# Fitting an antibody to a helix-turn-helix protein

How does an antibody grip a surface where small nonpolar side chains and exposed backbone lie among charged residues? Burying the nonpolar parts is generally favorable, but polar groups stripped of water need new partners. That was the problem posed by this site on a helix-turn-helix protein from Actinoplanes.

The target sequence: MITQRPAYDYAALGVAISKARRAAELTVEALGERSGVSRRHLIDIEQGNKKVSAGLLYAIAAGLGIDGGDLFREGYPDSARDS

The starting antibody Fv: VH: QVQLVQSGAEVKKPGSSVKVSCKASGGTFFTPGSSWVRQAPGQGLEWMGWIDAVNGKTNYAQKFQGRVIITADESSNTAYMELNSLKSEDTAVYYCAKNLLFISFKKSKVYGYMLIIWGQGTMVTVSS VL: DIVLTQTPLSLPVSLGDQASISCRSSQSLLGSDGKTYLHWYLQKPGQSPKLLIYKASSRYSGVPDRFSGSGSGTDFTLKISRVEAEDLGVYFCSQSNPNLEFTFGAGTKLELK

Computed backbone of the complex, before any changes:
Amino acid sequence: MITQRPAYDYAALGVAISKARRAAELTVEALGERSGVSRRHLIDIEQGNKKVSAGLLYAIAAGLGIDGGDLFREGYPDSARDS
Amino acid sequence: QVQLVQSGAEVKKPGSSVKVSCKASGGTFFTPGSSWVRQAPGQGLEWMGWIDAVNGKTNYAQKFQGRVIITADESSNTAYMELNSLKSEDTAVYYCAKNLLFISFKKSKVYGYMLIIWGQGTMVTVSS
Amino acid sequence: DIVLTQTPLSLPVSLGDQASISCRSSQSLLGSDGKTYLHWYLQKPGQSPKLLIYKASSRYSGVPDRFSGSGSGTDFTLKISRVEAEDLGVYFCSQSNPNLEFTFGAGTKLELK
């Protein structure tokens, strides 16, 4: 029996990025400048409309001033994230 | 890899001021901010204050309020700590350190931070 | 104001010993997010402090697994399962909360007998 591969939750990641950005009092434009991500691309990421590579996740976390691992965990499936 | 390099040792007279610089190189700038910590000879660590490099907001330890000014220049990737009205008790090694924040994603709030990278220290000696 | 009290202030050991350092906080360090913002730093002789343990029990990158942190609320412990020469120095606990001053304990000097 082939088991289904666990899916990373890019929508949950996008929400986490948006909430962290607001906690840090950054506009989307400011976070984009600090992370090297265009304003449009960051909007898509926050809405959950784009996959995010490990390198891009690291850049966003650095722009937010937080640990990349903490941010990465926010995209875990609900059961792993909430436990 | 990020490194913090501080300005050199200083000898100052009582009543004067000192301004110590801390330049970040080799990686991520002072996002979200930096702290300053001092250590008198043979003594423990004493936090002086923090600056949020994004918005320039400062938070100073009560002991130093009114005497310390912490600033950051994003274009040069450098933070500064200025301590005024120096006394012999201010003789210490002064460290800069890069902050890393802890954020509650659910509540959208900052709840803490840690000092992940430290400069080499700057000895400031205050004597007549 | 939060006061961090470390015991002992001096801890003589032989290499290979297990070491245990205590940090007691005057107030609970449990955040409203359910996490504890208590950290440990090591300052080796002649060096800057370095982060060792964060959020009570998490080892920072590159920290050997012989170091472990535990505790919650007001009582915290740093343990070294087998002391090596490179572990000698002064250990500081610290707490951080953006609504409160960042504070350090007085330090525990780990030194050879």

All structures and binding effects here were predicted by a model, so experiments might tell another story. Residues were numbered sequentially along each chain, without an antibody numbering scheme.

At the start, the heavy-chain loop CDR-H3 lay against the target around Ala20 and Ile66, CDR-H2 met target Glu25 and Leu26, and CDR-H1 reached target Arg34 and Gly65. A script chose the mutations, making each variant from the best design so far.

## Alanine in place of heavy-chain Ser108

Alanine in place of heavy-chain Ser108, in CDR-H3, left predicted affinity about the same and was not kept. Serine had hydrogen-bonded to the backbone of target Lys19. Alanine lost that bond but still rested against the lysine, suggesting that the hydroxyl contributed little.

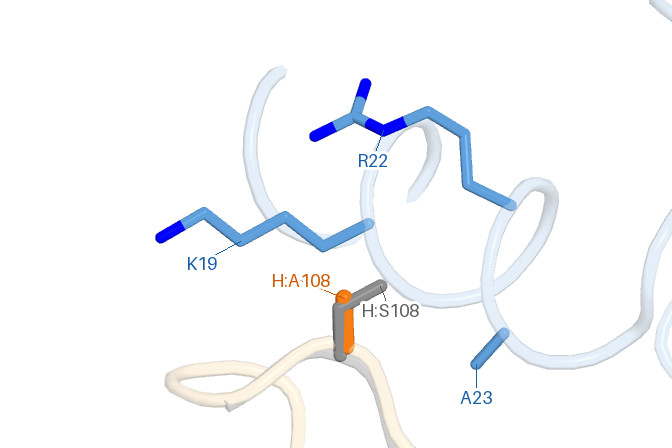
Alanine (orange) in place of heavy-chain Ser108 (gray), with target Lys19, Arg22 and Ala23 (blue). Here and below, any dashes link polar atoms that lie close in one sampled model; only those that persist from model to model count as bonds in the text.

## Heavy-chain Phe103 and His108

With phenylalanine in place of heavy-chain Ile103 and histidine in place of Ser108, predicted affinity was far lower. The isoleucine had fitted against target Ala20, Ala23 and Ile66, and the serine against Lys19. The rings may have crowded this surface, but the variant could not be placed reliably, and it was dropped.

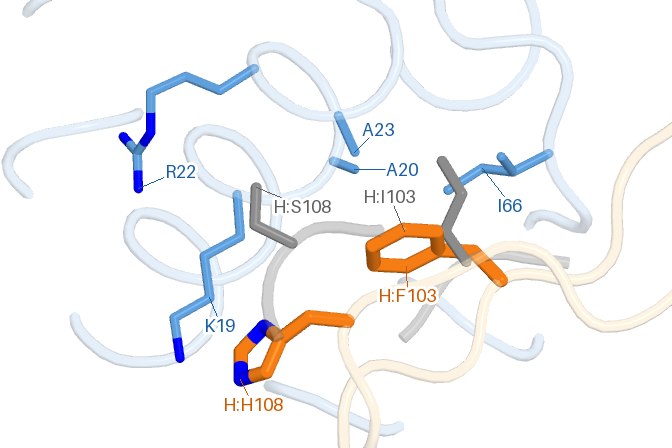
Heavy-chain Phe103 and His108, with target Lys19, Ala20, Ala23 and Ile66.

## Heavy-chain Ile28 and Met105

Isoleucine in place of heavy-chain Thr28, with methionine in place of Phe105, scored below the starting design. The CDR-H1 threonine had no lasting contact, whereas the phenylalanine covered target Ala16, Ala20, Ile66, Asp70, Leu71 and Glu74. Losing the ring seemed the likelier cause, although this discarded variant gave no dependable structure.

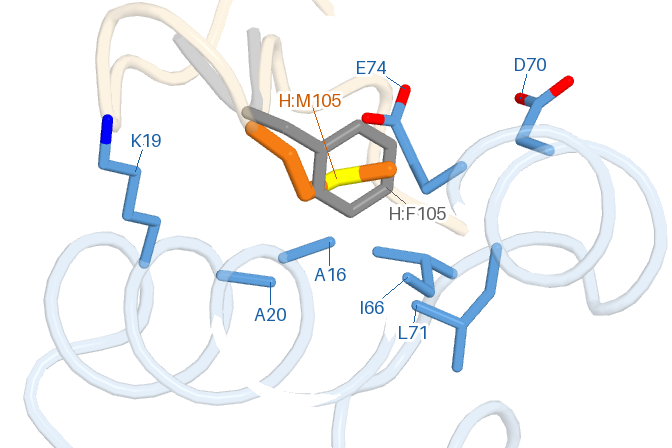
Methionine in place of heavy-chain Phe105, with target Ala16, Ala20, Ile66 and Leu71.

## Heavy-chain Asp31, Leu54, Arg106 and Thr108

Aspartate in place of heavy-chain Thr31, leucine in place of Val54, arginine in place of Lys106 and threonine in place of Ser108 were together predicted to impair binding severely. Thr31 had hydrogen-bonded to target Arg34, Val54 had touched target Leu26, and the others lay by target Lys19. The new arrangement was uncertain, so no single mutation could be blamed, and none was kept.

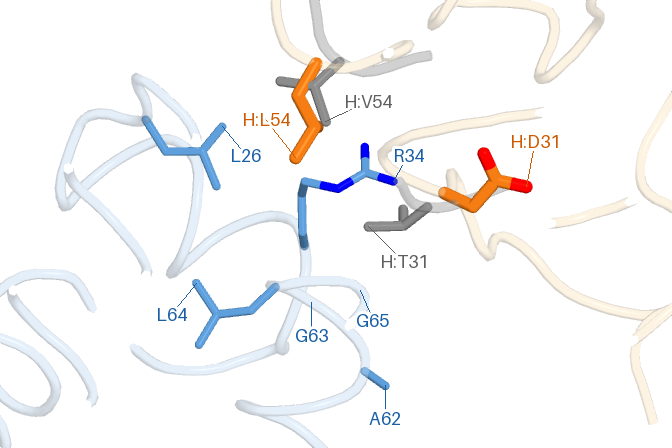
Heavy-chain Leu54 and Asp31, with target Leu26, Arg34 and Gly63.

## Glutamine in place of heavy-chain Pro32

Glutamine in place of heavy-chain Pro32 came out behind in the prediction, so proline stayed. Its ring had rested on target Gly65, while glutamine's position was unresolved. Because proline restricts the backbone, it may have helped shape CDR-H1.

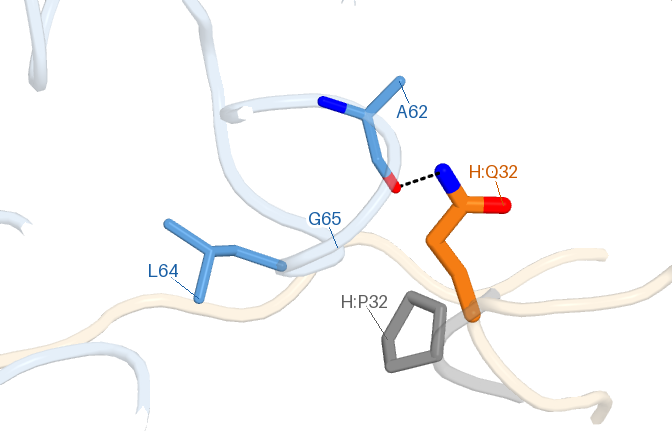
Glutamine in place of heavy-chain Pro32, with target Ala62, Leu64 and Gly65.

## Arginine in place of heavy-chain Leu100

Arginine in place of heavy-chain Leu100 scored about level with the starting design and was not adopted. The CDR-H3 leucine had lain along target Gly65, Ile66 and Asp67. Arginine lost the glycine contact, retained the others and added a salt bridge to Asp67. The cost of taking water from those charges may have offset their attraction.

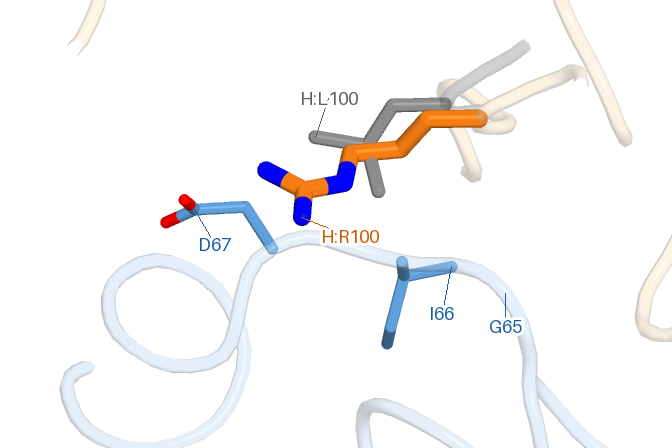
Arginine in place of heavy-chain Leu100, with target Gly65, Ile66 and Asp67.

## Heavy-chain Ile105 and Gly108

Isoleucine in place of heavy-chain Phe105, with glycine in place of Ser108, was expected to hurt binding and was set aside. It removed both the ring beside target Ile66 and the side chain at target Lys19. Reduced coverage was a plausible cause, though the new contacts could not be established.

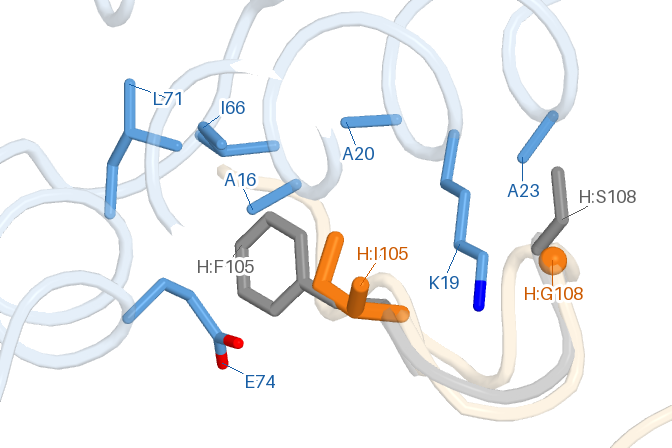
Heavy-chain Ile105 and Gly108, with target Lys19, Ala20, Ile66 and Leu71.

## Heavy-chain Phe101 and Leu105

Predicted affinity was lower with phenylalanine in place of heavy-chain Leu101 and leucine in place of Phe105. Leu101 had shared a backbone-to-backbone hydrogen bond with target Gly65, which phenylalanine could in principle preserve. That cast suspicion on position 105, but no trustworthy complex emerged to settle it. The starting design stood.

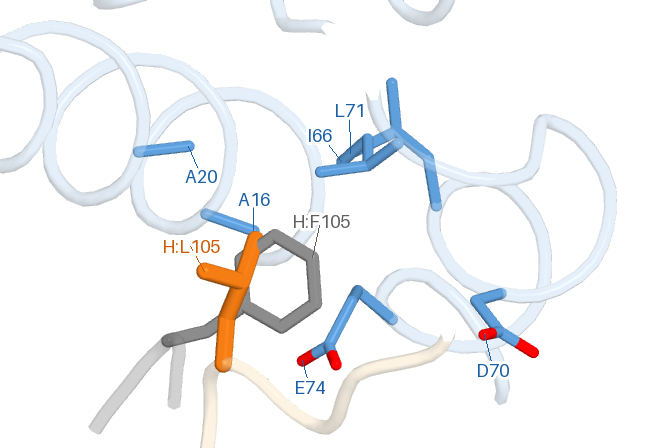
Leucine in place of heavy-chain Phe105, with target Ala16, Ala20, Ile66 and Leu71.

## Heavy-chain Arg31, Ile101, Tyr106 and His110

A variant with arginine in place of heavy-chain Thr31, isoleucine in place of Leu101, tyrosine in place of Lys106 and histidine in place of Val110 scored far below the start and was discarded. The original residues had met target Arg34, Gly63 and Gly65 and brushed Lys19 and Ala23. The new arginine might have repelled target Arg34, but the geometry was too uncertain to tell.

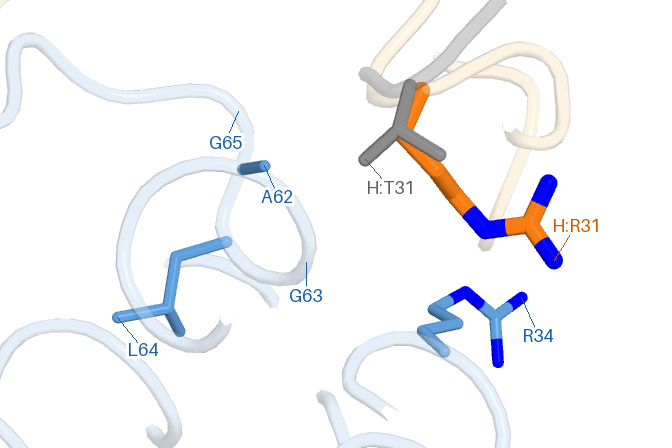
Arginine in place of heavy-chain Thr31, with target Arg34, Gly63 and Gly65.

## Heavy-chain Lys30 and Asn52

Lysine in place of heavy-chain Phe30 and asparagine in place of Asp52 were predicted to improve binding, and this became the best design so far. Neither old residue had engaged the target consistently. Now Lys30, in CDR-H1, lay against target Arg34, and Asn52, in CDR-H2, hydrogen-bonded to the backbone of target Ala24.

Heavy-chain Lys57 also gained a salt bridge to target Glu25, and heavy-chain Thr31 now bonded to Arg34 through its own backbone instead of its side chain. Unlike a carboxylate, asparagine's amide can donate a hydrogen bond to a backbone carbonyl. That may have helped, although neither mutation was tested alone.

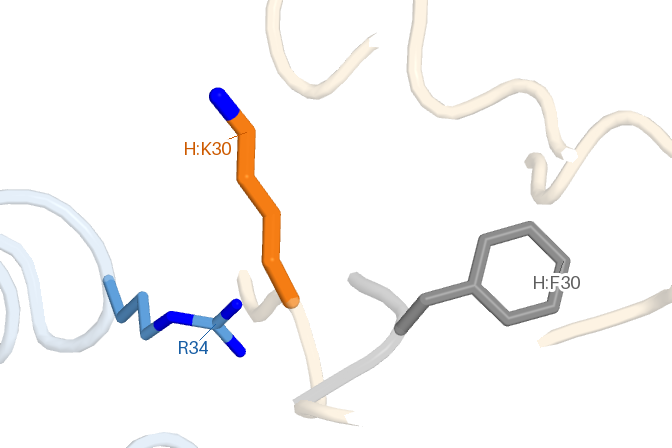
Lysine in place of heavy-chain Phe30 beside target Arg34, with the old binder overlaid on the new pose.

## Leucine in place of heavy-chain Phe105

On its own, leucine in place of heavy-chain Phe105 came out far behind the best design so far in the prediction. It still reached target Ala16, Ala20 and Glu74 but lost Ile66, Asp70 and Leu71. Neighboring CDR-H3 residues also lost contacts with target Lys19 and Ala23, suggesting that the ring helped seat the loop. Phenylalanine stayed.

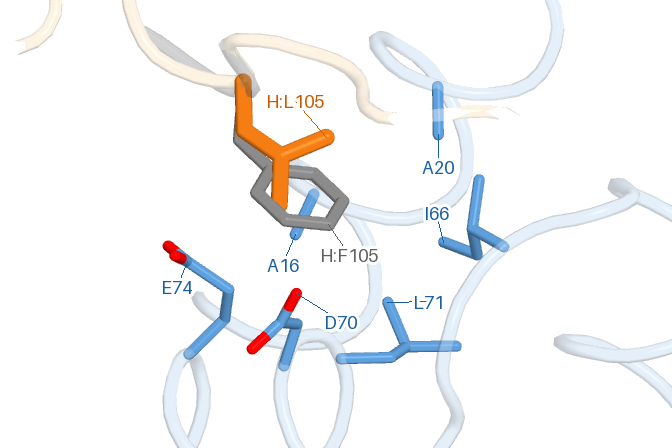
Leucine in place of heavy-chain Phe105, with target Ala20, Ile66, Asp70 and Leu71.

## Heavy-chain Ser31, Phe103, Gly108 and Thr109

Serine in place of heavy-chain Thr31, phenylalanine in place of Ile103, glycine in place of Ser108 and threonine in place of Lys109 lowered predicted affinity and were not retained. Position 103 traded target Ile66 for Lys19, while positions 31 and 108 lost their hydrogen bonds.

Heavy-chain Asn52 also let go of target Ala24, and heavy-chain Phe105 of target Ala20. New contacts, including a salt bridge between light-chain Lys55 and target Asp70, apparently did not compensate.

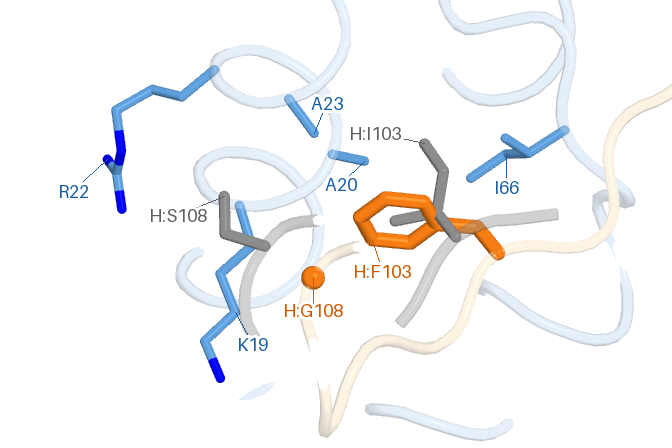
Heavy-chain Phe103 and Gly108, with target Lys19, Ala20, Ala23 and Ile66.

## Methionine in place of heavy-chain Phe105

Methionine in place of heavy-chain Phe105 was predicted to impair binding and was dropped. It preserved the ring's contacts except that with target Ile66. Its longer reach may explain why it cost less than leucine, though a flexible chain apparently could not match a broad aromatic face.

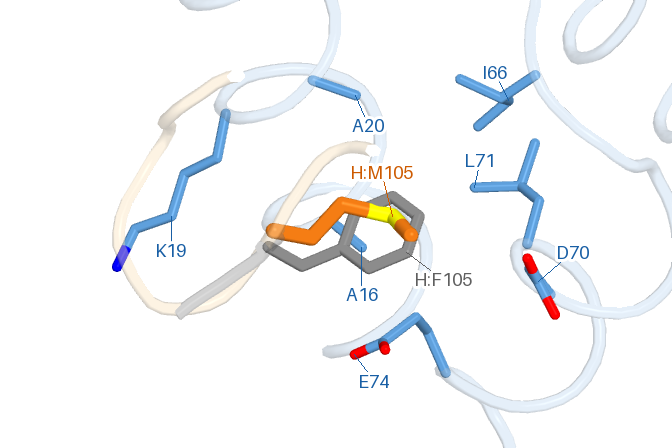
Methionine in place of heavy-chain Phe105, with target Ala20, Ile66, Asp70 and Leu71.

## Isoleucine in place of heavy-chain Tyr111

With isoleucine in place of heavy-chain Tyr111, predicted affinity was higher, and the mutation was carried forward. Neither residue at this CDR-H3 position held a persistent contact with the target. Heavy-chain Thr31 lost its backbone bond to target Arg34, and heavy-chain Leu100 its contact with target Gly65. The contacts did not explain the gain.

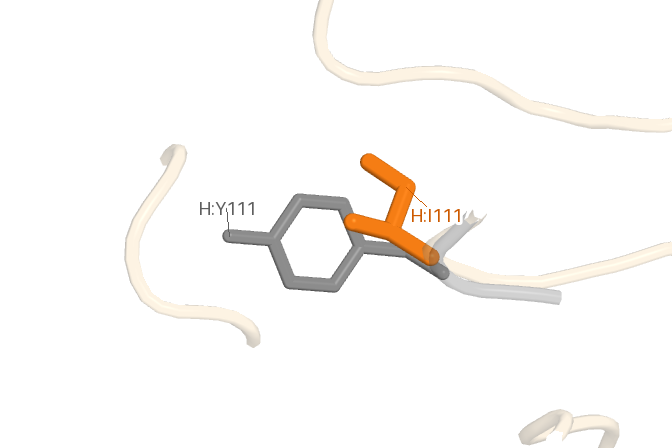
Isoleucine in place of heavy-chain Tyr111, with no target residue near enough to draw.

## Heavy-chain Ser31, Ala99, Ala108 and Ile110

Serine in place of heavy-chain Thr31, alanine in place of both Asn99 and Ser108, and isoleucine in place of Val110 came out ahead in the prediction, and all were kept. Positions 31 and 99 still only grazed the target. Ala108 stayed against target Lys19 without the hydrogen bond, Ile110 maintained the contact with target Ala23, and heavy-chain Pro32 newly met target Leu26. A snugger nonpolar fit may have helped, but the credit belonged to the group.

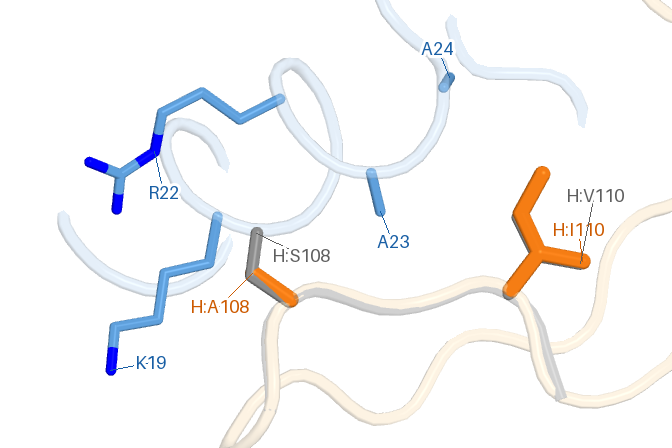
Heavy-chain Ala108 and Ile110, with target Lys19, Arg22, Ala23 and Ala24.

## Light-chain Asn58 and Ala60

Asparagine in place of light-chain Ser58 and alanine in place of Tyr60 left predicted binding essentially unchanged and were not adopted. These CDR-L2 positions made no sustained contact with the target before or after, which probably explained the indifference.

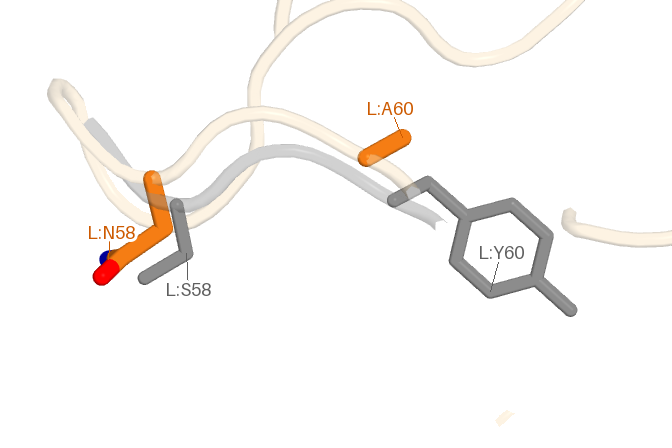
Light-chain Asn58 and Ala60, with no target residue close enough to show.

## Heavy-chain Met29, Glu32, Tyr100 and Val108

Methionine in place of heavy-chain Phe29, glutamate in place of Pro32, tyrosine in place of Leu100 and valine in place of Ala108 scored far below the best design so far and were discarded. The old residues had touched target Gly65, Leu26, Ile66 with Asp67, and Lys19, respectively. A charge beside Leu26 may have been costly, but without a credible complex this remained a guess.

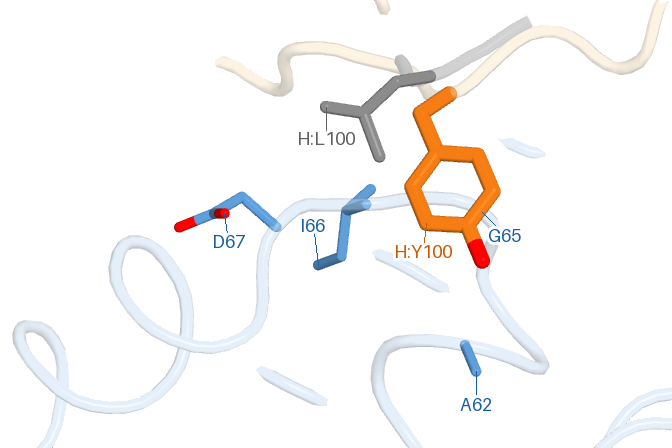
Tyrosine in place of heavy-chain Leu100, with target Gly65, Ile66 and Asp67.

## What the predictions favored

The best design overall carried heavy-chain Lys30, Ser31, Asn52, Ala99, Ala108, Ile110 and Ile111. Its predicted affinity was far higher than the start's, and its interface was modelled with confidence.

Its sequence: VH: QVQLVQSGAEVKKPGSSVKVSCKASGGTFKSPGSSWVRQAPGQGLEWMGWINAVNGKTNYAQKFQGRVIITADESSNTAYMELNSLKSEDTAVYYCAKALLFISFKKAKIIGYMLIIWGQGTMVTVSS VL: DIVLTQTPLSLPVSLGDQASISCRSSQSLLGSDGKTYLHWYLQKPGQSPKLLIYKASSRYSGVPDRFSGSGSGTDFTLKISRVEAEDLGVYFCSQSNPNLEFTFGAGTKLELK

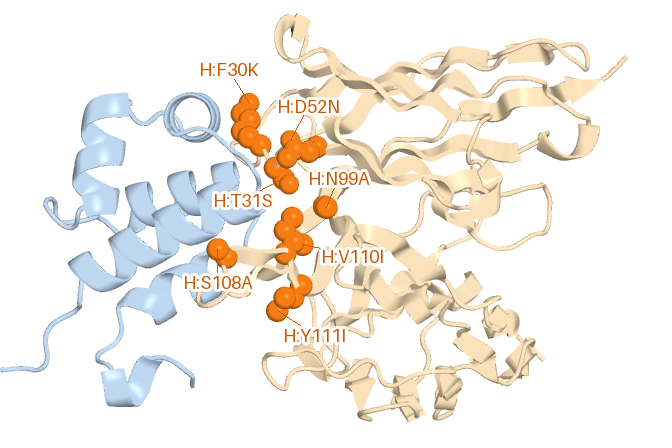
The final complex, with the target pale blue, the binder pale orange and side chains that differ from the start as orange spheres.

The predictions favored a nonpolar heavy-chain CDR-H3, most clearly an aromatic ring at position 105 spanning target Ala16, Ala20, Ile66 and Leu71. Aliphatic heavy-chain Ile103 and Ile110 covered target Ala23, a small serine or alanine at 108 suited target Lys19, and the backbone of heavy-chain Leu101 paired with target Gly65.

Around that core, the favored design placed heavy-chain Asn52 at the backbone of target Ala24, heavy-chain Asn55 and Lys57 at target Glu25, and heavy-chain Lys30 and Glu74 at target Arg34. Heavy-chain Pro32 and Val54 covered target Leu26.

The predictions argued against leucine or methionine at heavy-chain 105 and against exchanging Pro32 for a flexible polar residue. Less certainly, since these came only in combinations, they disfavored a ring at 103, larger residues at 108 and either charge at 31. An added salt bridge was not enough by itself to raise predicted affinity.